A binder at this site on a Bacillales anti-sigma factor antagonist faces a mixed chemical problem. The helices present nonpolar side chains alongside a positively charged arginine, while the adjoining strand and loop present acidic side chains and polar backbone groups. Covering such a surface displaces water from both kinds of group, which is generally favorable for the nonpolar ones and costly for the polar ones unless they find new partners.

The target sequence is: MADIEIIDNGILIATLRGELDNHEANRIRTHISSSIFSGQVRSVIWNLEGLGFMDSAGIGLILGRMRDLVPVDGETLILNPSSTMEKIFNFSGLGSNIRRCTVDQAIGEIGGVLHEK

The starting binder is a nanobody (VHH) with the sequence: ELQLVESGGGLVQAGGSLTVSCAASGDISRVVFMGWSRQAPGKERELVAEISLAGITNYADTVKGRFTISRDNAKNTLYLQMNSLKPEDTAMYYCAAEPKQGGRLKEHWGQGTQVTVSG

Predicted starting complex, target first:
């Protein structure tokens, strides 16, 4: 189950809960990718608080959207993964993208009113 | 700064095989993405294959089943094994690496190696 919200300053918040099958993962991949390529989105926040498990398809979903953001120099934050998922993210080189914070705090980090430089 | 040097290109007959390599000047064990793109004369550069640090791969539809990407982090080297080559695969092949800087990926490119498929 995935919910997508786009807010001011081109930030997309993807909230993942439960499990994602390949069909759902492909659907949200297409949605997020097109939003990035249209110029609507420049940064992505993955809210994983409600997600207990992520397989290789889910990891690929996140990594692929990071690639989509390269031309726009976009940021990716990964919020509140389980300890098991954190180990997988560390193995994938994504440990420094992890935050233990609220969505609002993550938006503030990317939005940069207080942290732009 | 990470530098990338491709090698192994050359002339090969259609149906043949070739492996191109990319040597990195630095430690790639923390580089999130590495990949191969190609550019044929008069065409735009296109992604051929990519591999993440976790081993997740993605291939262009035109090469699926024929090409295999791999990375050897201990040797700081990326490989592309190309089988069943076609004249349409003729292109300059570029190695790319996308290490992280903060929450973003930064793209680095090599100089390219020419692959020419005759017949």
């Amino acid at each position: 189950m995935a919910d997508i919200e786009i807010i001011d300053n081109g930030i997309l918040i993807a909230t993942l809960r439960g499990e994602l099958d390949n069909h759902e993962a492909n659907r949200i991949r297409t949605h997020i990718s097109s939003s990035i390529f249209s110029g609507q989105v420049r940064s992505v926040i993955w809210n994983l608080e409600g997600l207990g498990f992520m397989d290789s398809a889910g990891i690929g979903l996140i990594l692929g959207r990071m690639r989509d953001l390269v031309p726009v120099d976009g940021e990716t934050l990964i919020l509140n993964p389980s300890s098991t998922m954190e180990k997988i993210f560390n193995f994938s080189g994504l440990g420094s993208n992890i935050r233990r914070c609220t969505v609002d705090q993550a938006i503030g980090e990317i939005g940069g009113v207080l942290h732009e430089k | 700064e990470l530098q990338l040097v491709e090698s192994g290109g050359g002339l090969v007959q259609a149906g043949g095989s070739l492996t191109v390599s990319c040597a990195a000047s630095g430690d790639i064990s923390r580089v999130v993405f590495m990949g191969w793109s190609r550019q044929a004369p008069g065409k735009e550069r296109e992604l051929v294959a990519e591999i993440s640090l976790a081993g997740i791969t993605n291939y262009a539809d035109t090469v699926k089943g024929r090409f295999t990407i791999s990375r050897d982090n201990a040797k700081n080297t990326l490989y592309l094994q190309m089988n069943s080559l076609k004249p349409e695969d003729t292109a300059m092949y570029y190695c790319a690496a996308e290490p992280k800087q903060g929450g973003r990926l930064k793209e680095h490119w090599g100089q390219g190696t020419q692959v020419t498929v005759s017949g």

Residues are numbered sequentially along each chain, not by an antibody scheme. All structures and changes in binding described here are computational predictions rather than observations.

In the starting complex, the binder's Phe33 in CDR1 lies against target Leu63 and Arg67. In CDR2, Glu50 forms a salt bridge with target Arg67, while Leu53, Ala54 and Ile56 cover target Ile59, Phe91 and Ser92. CDR3 supplies another salt bridge to Arg67, nonpolar contacts with target Met66 and Val70, and polar contacts with target Asp73, Glu75, Thr76, Ser96 and Asn97. Every mutation is in the binder, and each mutant is compared with the template, the best design up to that point. Mutations carry forward only when a mutant replaces the template.

With V32P, predicted affinity falls. Val32 in CDR1 only grazes target Leu63, Ser92 and Gly93, yet the proline mutant cannot be placed reliably on the target. Because so little direct contact is at stake, proline may act by restricting the backbone and altering the shape of the loop.

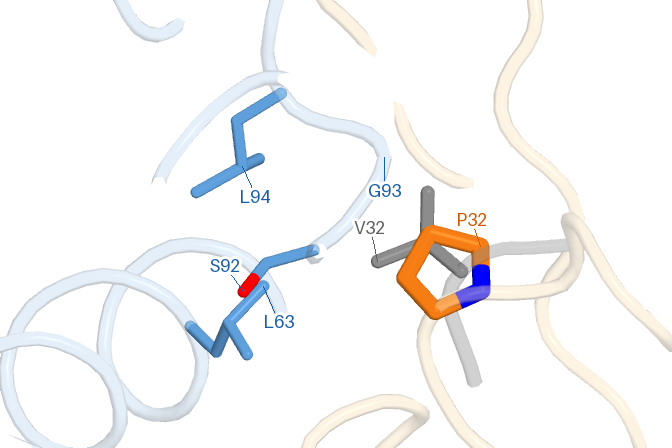
The V32P mutation is shown near target Leu63, Ser92, Gly93 and Leu94, with the old side chain gray, the new one orange and target residues blue. Only one of the repeated predictions is pictured each time, with dashes for its possible hydrogen bonds; some don't hold up in repeat predictions, and the text doesn't count them.

L53R is predicted to be damaging. Leu53 in CDR2 rests against target Ser92, and the arginine mutant has no dependable binding geometry. A compact nonpolar side chain gives way to a long charged one, but the contacts do not show why this is unfavorable in the starting design.

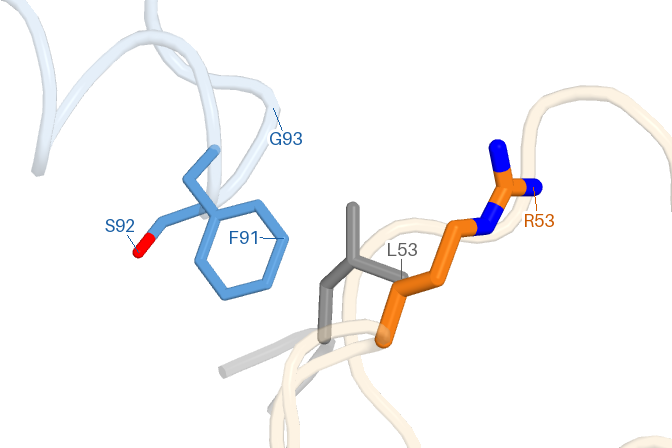
The L53R mutation is shown beside target Phe91, Ser92 and Gly93.

E98Y raises predicted affinity sharply and becomes the template. Glu98 in CDR3 contacts target Arg67 and forms a salt bridge with it, whereas tyrosine keeps the contact without the charge. Elsewhere, binder Ile56 gains target Ser56, binder Ala54 loses target Ser92, and binder Leu105 loses target Arg67 and Val70. An aromatic ring plausibly offers the arginine a broader surface to lie against, while binder Glu50 remains available to balance its charge.

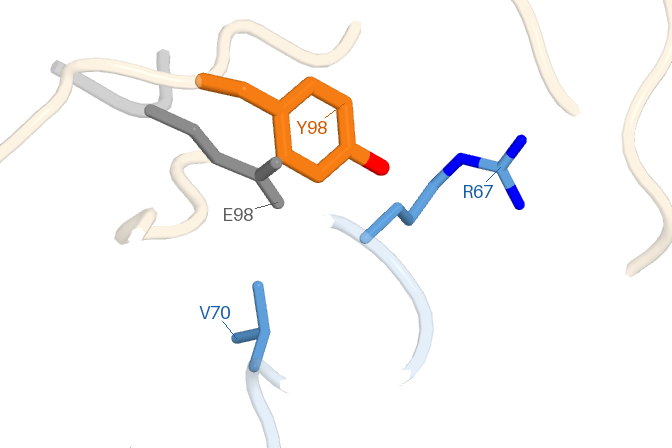
The E98Y mutation is shown with target Arg67 and Val70.

The mutant Y98W+K106Y is inferior by the score. Tryptophan in CDR3 still lies against target Arg67, but replacing binder Lys106 removes a salt bridge to target Asp73 and leaves a tyrosine that only skims Asp73 and Val70. Either the bulkier ring at position 98 or the change at position 106 could be responsible.

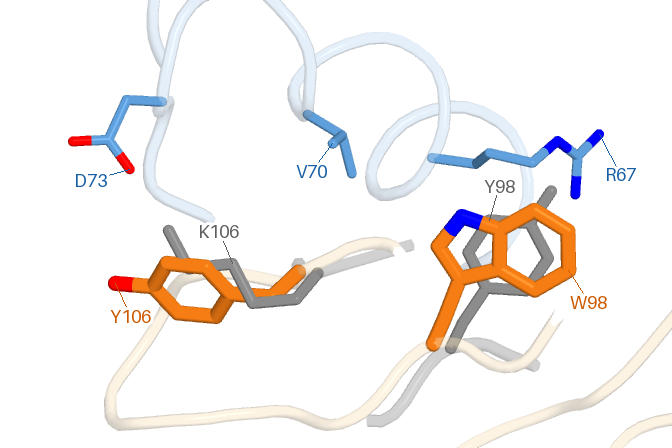
Y98W+K106Y is shown with target Arg67, Val70 and Asp73.

For S52T+G102R, predicted affinity falls. Binder position 52 in CDR2 stays at the fringe of target Leu63 and Ser92. In CDR3, Gly102 brushes target Ser96 and Asn97, whereas arginine finds no stable partner, and the backbone hydrogen bond from binder Gly103 to target Thr76 disappears. Losing a flexible glycine may shift the neighboring backbone, although neither mutation is tested alone.

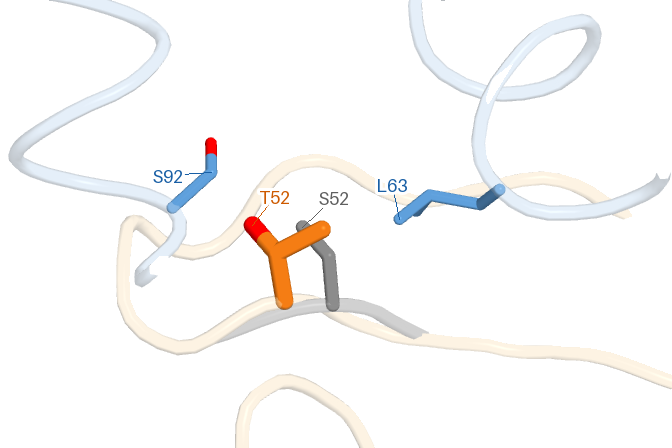
The S52T mutation is shown near target Leu63 and Ser92.

L53N is predicted to be tolerated, with no clear gain, so the template keeps leucine. The contact between binder Leu53 and target Ser92 gives way to a marginal approach to target Phe91. The leucine contact therefore appears to contribute little in this template.

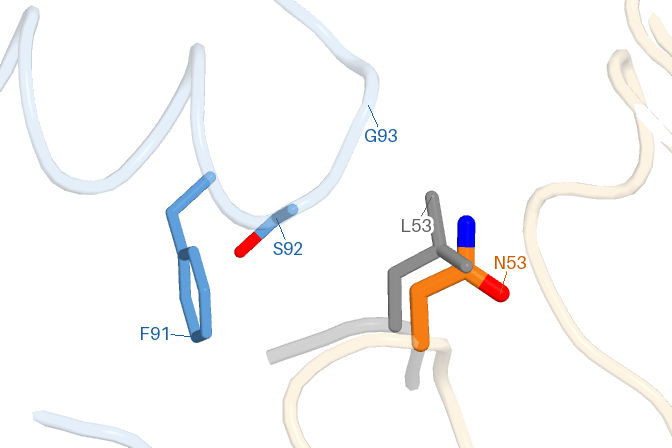
The L53N mutation is shown beside target Phe91, Ser92 and Gly93.

A54P+G103T is predicted to be advantageous, and both mutations enter the template. In CDR2, Pro54 keeps alanine's contact with target Phe91 and adds Ser92. In CDR3, Thr103 preserves the backbone pairing with target Thr76, hydrogen bonds to target Glu75, lies against target Leu77 and makes a backbone hydrogen bond to target Asn97. Binder Leu105 also regains target Val70. Threonine's hydroxyl and methyl groups seem well matched to a strand with both polar and nonpolar side chains, but its share of the gain cannot be separated from proline's.

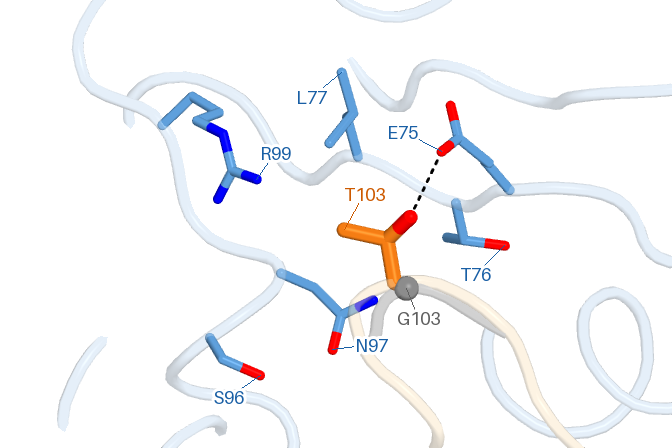
The G103T mutation is shown among target Glu75, Thr76, Leu77 and Asn97.

With P54I+E107V, predicted affinity rises, and the template now carries Ile54, Tyr98, Thr103 and Val107. Binder Ile54 retains target Phe91 but gives up Ser92, and Val107 in CDR3 contacts target Val70 as the glutamate does. Neither position gains a partner. The benefit may come from better nonpolar matching at either site, such as removing a carboxylate from beside the target's valine.

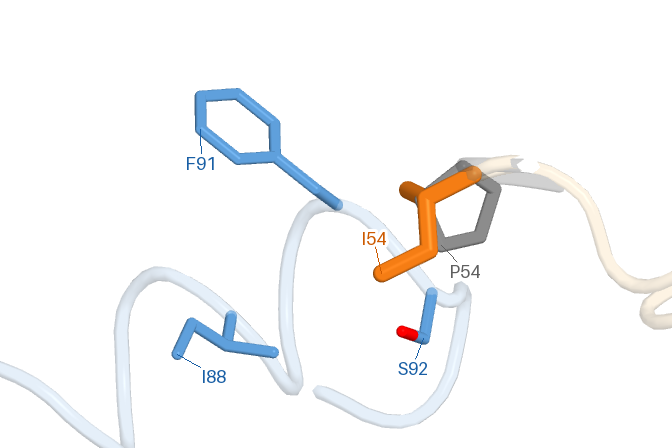
The P54I mutation is shown with target Ile88, Phe91 and Ser92.

I56N+G102H is predicted to be severely damaging. In the template, Ile56 of CDR2 sits against target Ser56 and Ile59, and binder Gly102 lightly touches target Ser96. The mutant yields no reliable complex. Asparagine may spoil a nonpolar contact, histidine may crowd or reshape CDR3, or both effects may operate.

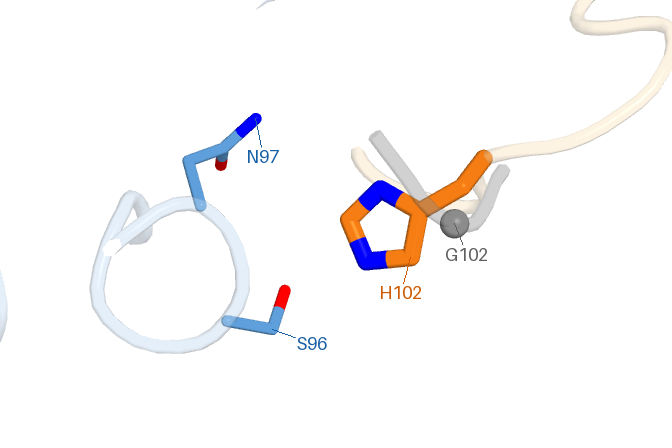
The G102H mutation is overlaid on the template's pose near target Ser96 and Asn97.

R30N+L53R leaves predicted affinity about the same and is not retained. Position 30 in CDR1 has no persistent target contact with either side chain, while binder Arg53 lies against target Gly93 instead of Ser92. Binder Val32 and Lys100 both gain target Leu94, and Lys100 loses a hydrogen bond to the Gly93 backbone. Since L53R alone is unfavorable in the starting design, its effect seems to depend on context, whether the changed template or the accompanying R30N.

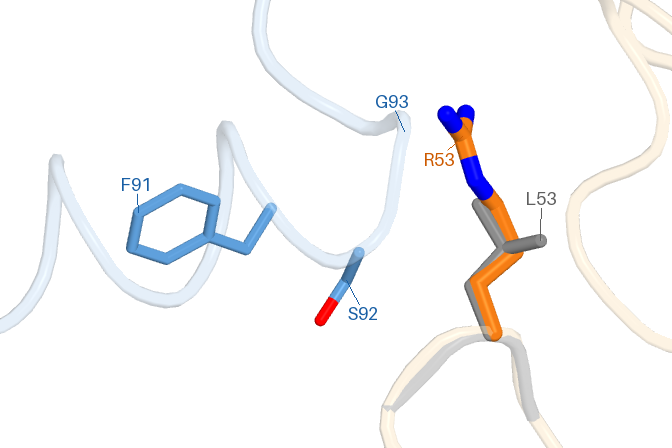
The L53R mutation is shown with target Phe91, Ser92 and Gly93.

F33Q+I54F is level with the template by the score and does not replace it. Binder Phe33 contacts target Leu63 and Arg67, whereas glutamine scarcely reaches Leu63. Binder Phe54 maintains the contact with target Phe91, and binder Val32 gains target Gly93. Either the ring at position 33 is dispensable or the new ring at position 54 offsets its loss.

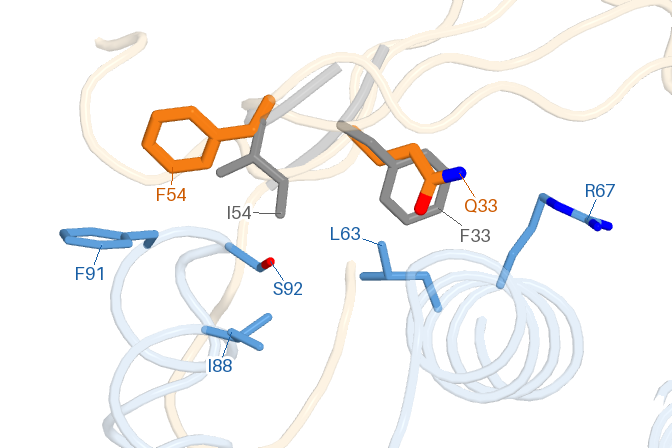
F33Q+I54F is shown with target Leu63, Arg67, Ile88, Phe91 and Ser92.

Predicted affinity falls steeply with L105A. Leu105 in CDR3 lies against Met66 and Val70 on a target helix, and with alanine the binder has no well-defined placement. This single mutation removes most of the side chain, which suggests that the leucine's nonpolar bulk anchors the loop on the helix.

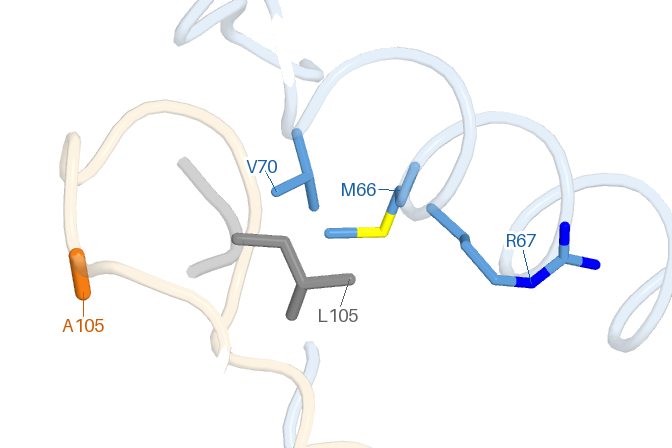
The L105A mutation is overlaid on the template's pose beside target Met66, Arg67 and Val70.

Y98R+L105P is far inferior by the score. In the template, binder Tyr98 covers target Arg67 and Val70, and binder Leu105 covers target Met66 and Val70. The mutant's position is too uncertain to assign contacts. Both mutations are plausible causes, since arginine brings positive charge toward Arg67, and proline removes the leucine side chain while constraining the backbone.

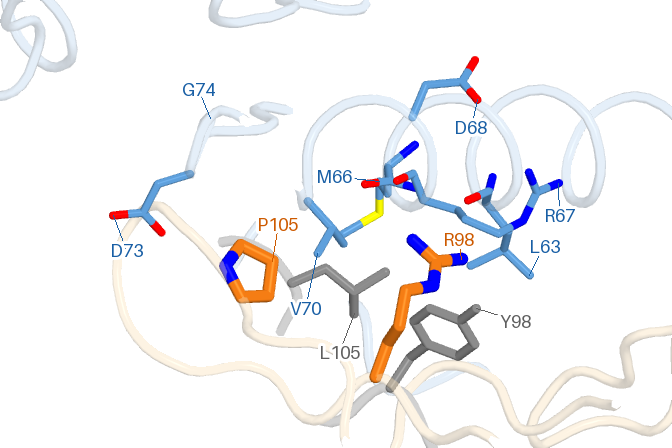
Y98R+L105P is overlaid on the template's pose near target Leu63, Met66, Arg67, Val70 and Asp73.

V32I is predicted to be tolerated, and the template stays as it is. Binder Val32 lies at the edge of target Leu63, Ser92, Gly93 and Leu94, and the longer isoleucine makes firmer contact with Gly93. There appears to be room for an extra carbon here, but no clear reward for adding it.

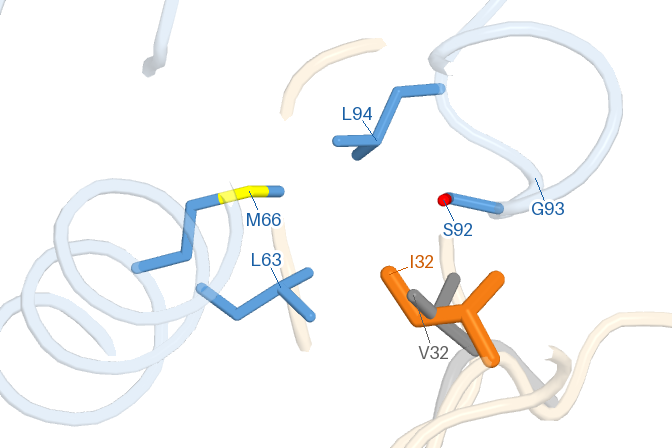
The V32I mutation is shown among target Leu63, Met66, Ser92, Gly93 and Leu94.

I54H+R104K lowers predicted affinity. Binder His54 stays against target Phe91 and adds a hydrogen bond to its backbone, and binder Val32 gains target Gly93. In CDR3, Lys104 retains arginine's contacts with target Asp73 and Glu75, including the Asp73 salt bridge, but loses the hydrogen bond to the Asp73 backbone. The decline may reflect that lost bond or the cost of burying a more polar side chain against Phe91.

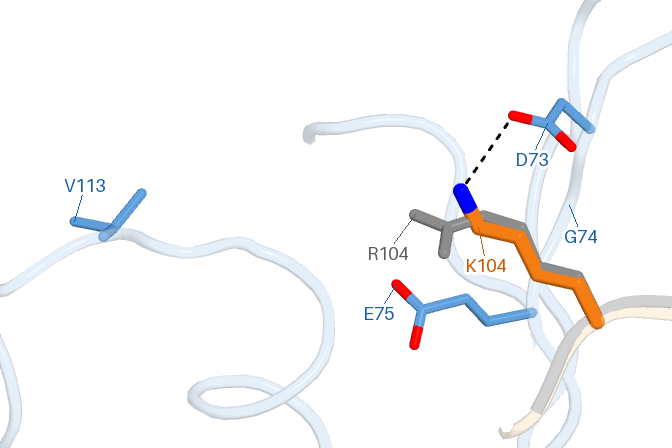
The R104K mutation is shown with target Asp73, Gly74 and Glu75.

For F33Y+E50F, predicted affinity is essentially unchanged, and neither mutation is kept. Binder Tyr33 preserves the contacts with target Leu63 and Arg67. Binder Phe50 lies against Arg67 without glutamate's salt bridge, while binder Val32 gains target Gly93 and binder Leu105 loses target Val70. Aromatic contact seems able to stand in for charge pairing at this arginine, at least in this combination.

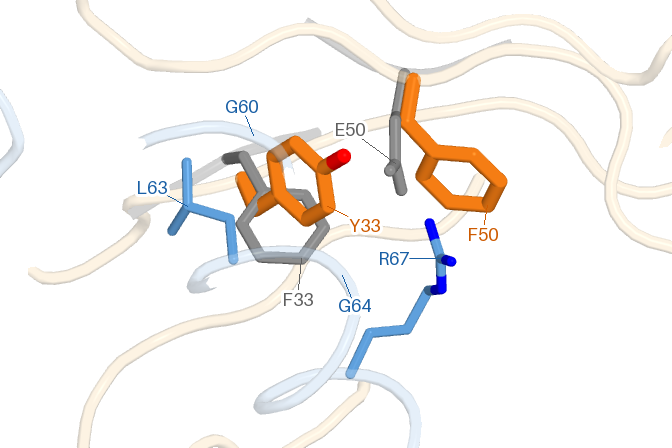
F33Y+E50F is shown with target Gly60, Leu63, Gly64 and Arg67.

Y98R+V107M is predicted to be strongly damaging. Binder Arg98 still touches target Arg67 but places like charges close together and loses target Val70, which binder Met107 also reaches less well than valine does. The interface shifts more widely: binder Phe33 loses Arg67, binder Ile56 trades target Ser56 for Gly60, and binder Lys100 touches target Gly93 without its former hydrogen bond. Charge repulsion is a likely contributor, although the methionine may add to the loss.

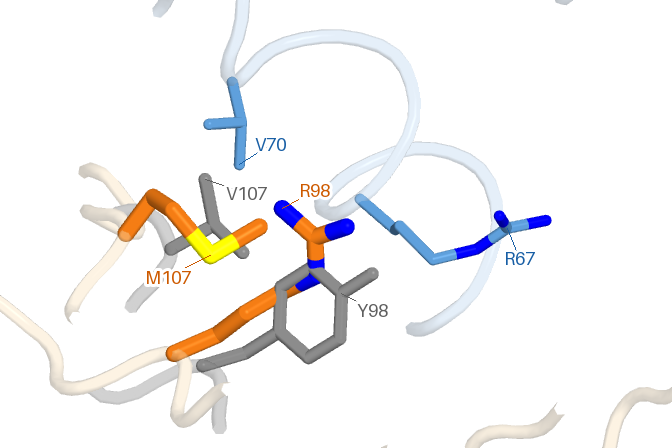
Y98R+V107M is shown beside target Arg67 and Val70.

With Y98D, predicted affinity falls by a wide margin. Binder Asp98 forms a salt bridge with target Arg67 but lacks tyrosine's packing against Arg67 and Val70, and a new contact between binder Ile54 and target Ser92 does not compensate. Glutamate and aspartate thus both rank far below tyrosine in single mutations, which suggests that covering this surface matters more than matching its charge.

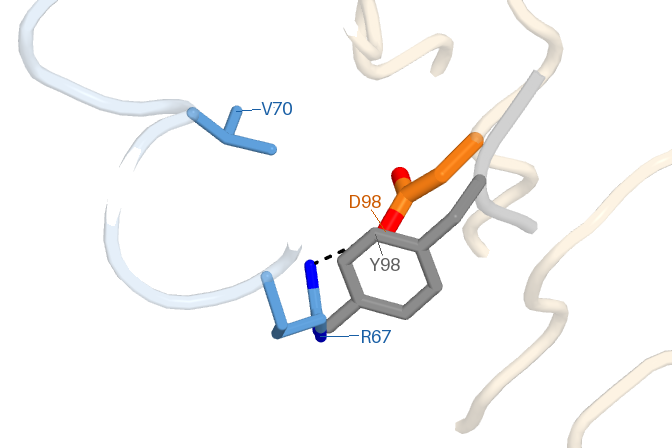
The Y98D mutation is shown with target Arg67 and Val70.

K106H is neutral by the score, so the template keeps lysine. The salt bridge from binder Lys106 to target Asp73 is lost, and histidine makes only glancing contact with Asp73 and Val70. Binder Lys100 gains target Leu94 but loses its hydrogen bond to target Gly93, while binder Gly102 gains a backbone hydrogen bond to target Ser96. The salt bridge may be worth little, or these adjustments may offset it.

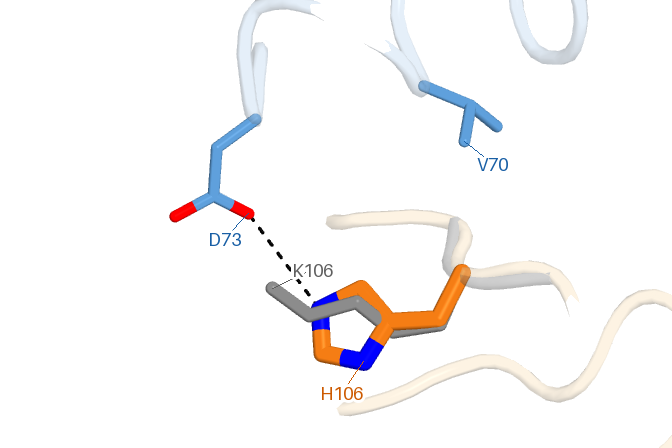
The K106H mutation is shown near target Val70 and Asp73.

The best design overall is A54I+E98Y+G103T+E107V relative to the start. Its predicted affinity is far higher than that of the starting nanobody, and its interface is modelled with confidence.

Its sequence is: ELQLVESGGGLVQAGGSLTVSCAASGDISRVVFMGWSRQAPGKERELVAEISLIGITNYADTVKGRFTISRDNAKNTLYLQMNSLKPEDTAMYYCAAYPKQGTRLKVHWGQGTQVTVSG

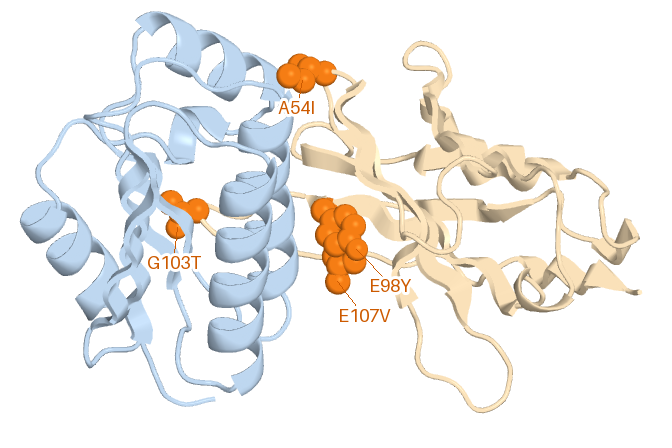
The whole final complex is shown with the target pale blue, the binder pale orange and the side chains that differ from the start as orange spheres.

The predictions favor a binder that covers the target helix bearing Met66, Arg67 and Val70 with aromatic and aliphatic side chains from CDR3. The clearest preferences are tyrosine at binder position 98 and leucine at 105, each supported by a single mutation with a large effect. Paired mutations give less direct support for valine at 107 against target Val70, a nonpolar residue such as isoleucine at 54 against target Phe91, and isoleucine at 56 against target Ile59. Along the target's strand and acidic loop, they favor binder Thr103, which adds contacts while preserving the backbone pairing with target Thr76, and binder Arg104, which engages both the side chain and the backbone of target Asp73.

The predictions disfavor charge of either sign at binder position 98, a shortened side chain at 105 and proline at 32. Mutants that put a bulky residue in place of binder Gly102 or a polar one at 54 or 56 also rank lower, although each carries a second mutation. Binder positions 33, 50, 53 and 106 accept some substitutions, depending on context. At this site, the predictions generally reward well-placed nonpolar coverage more consistently than they reward a salt bridge.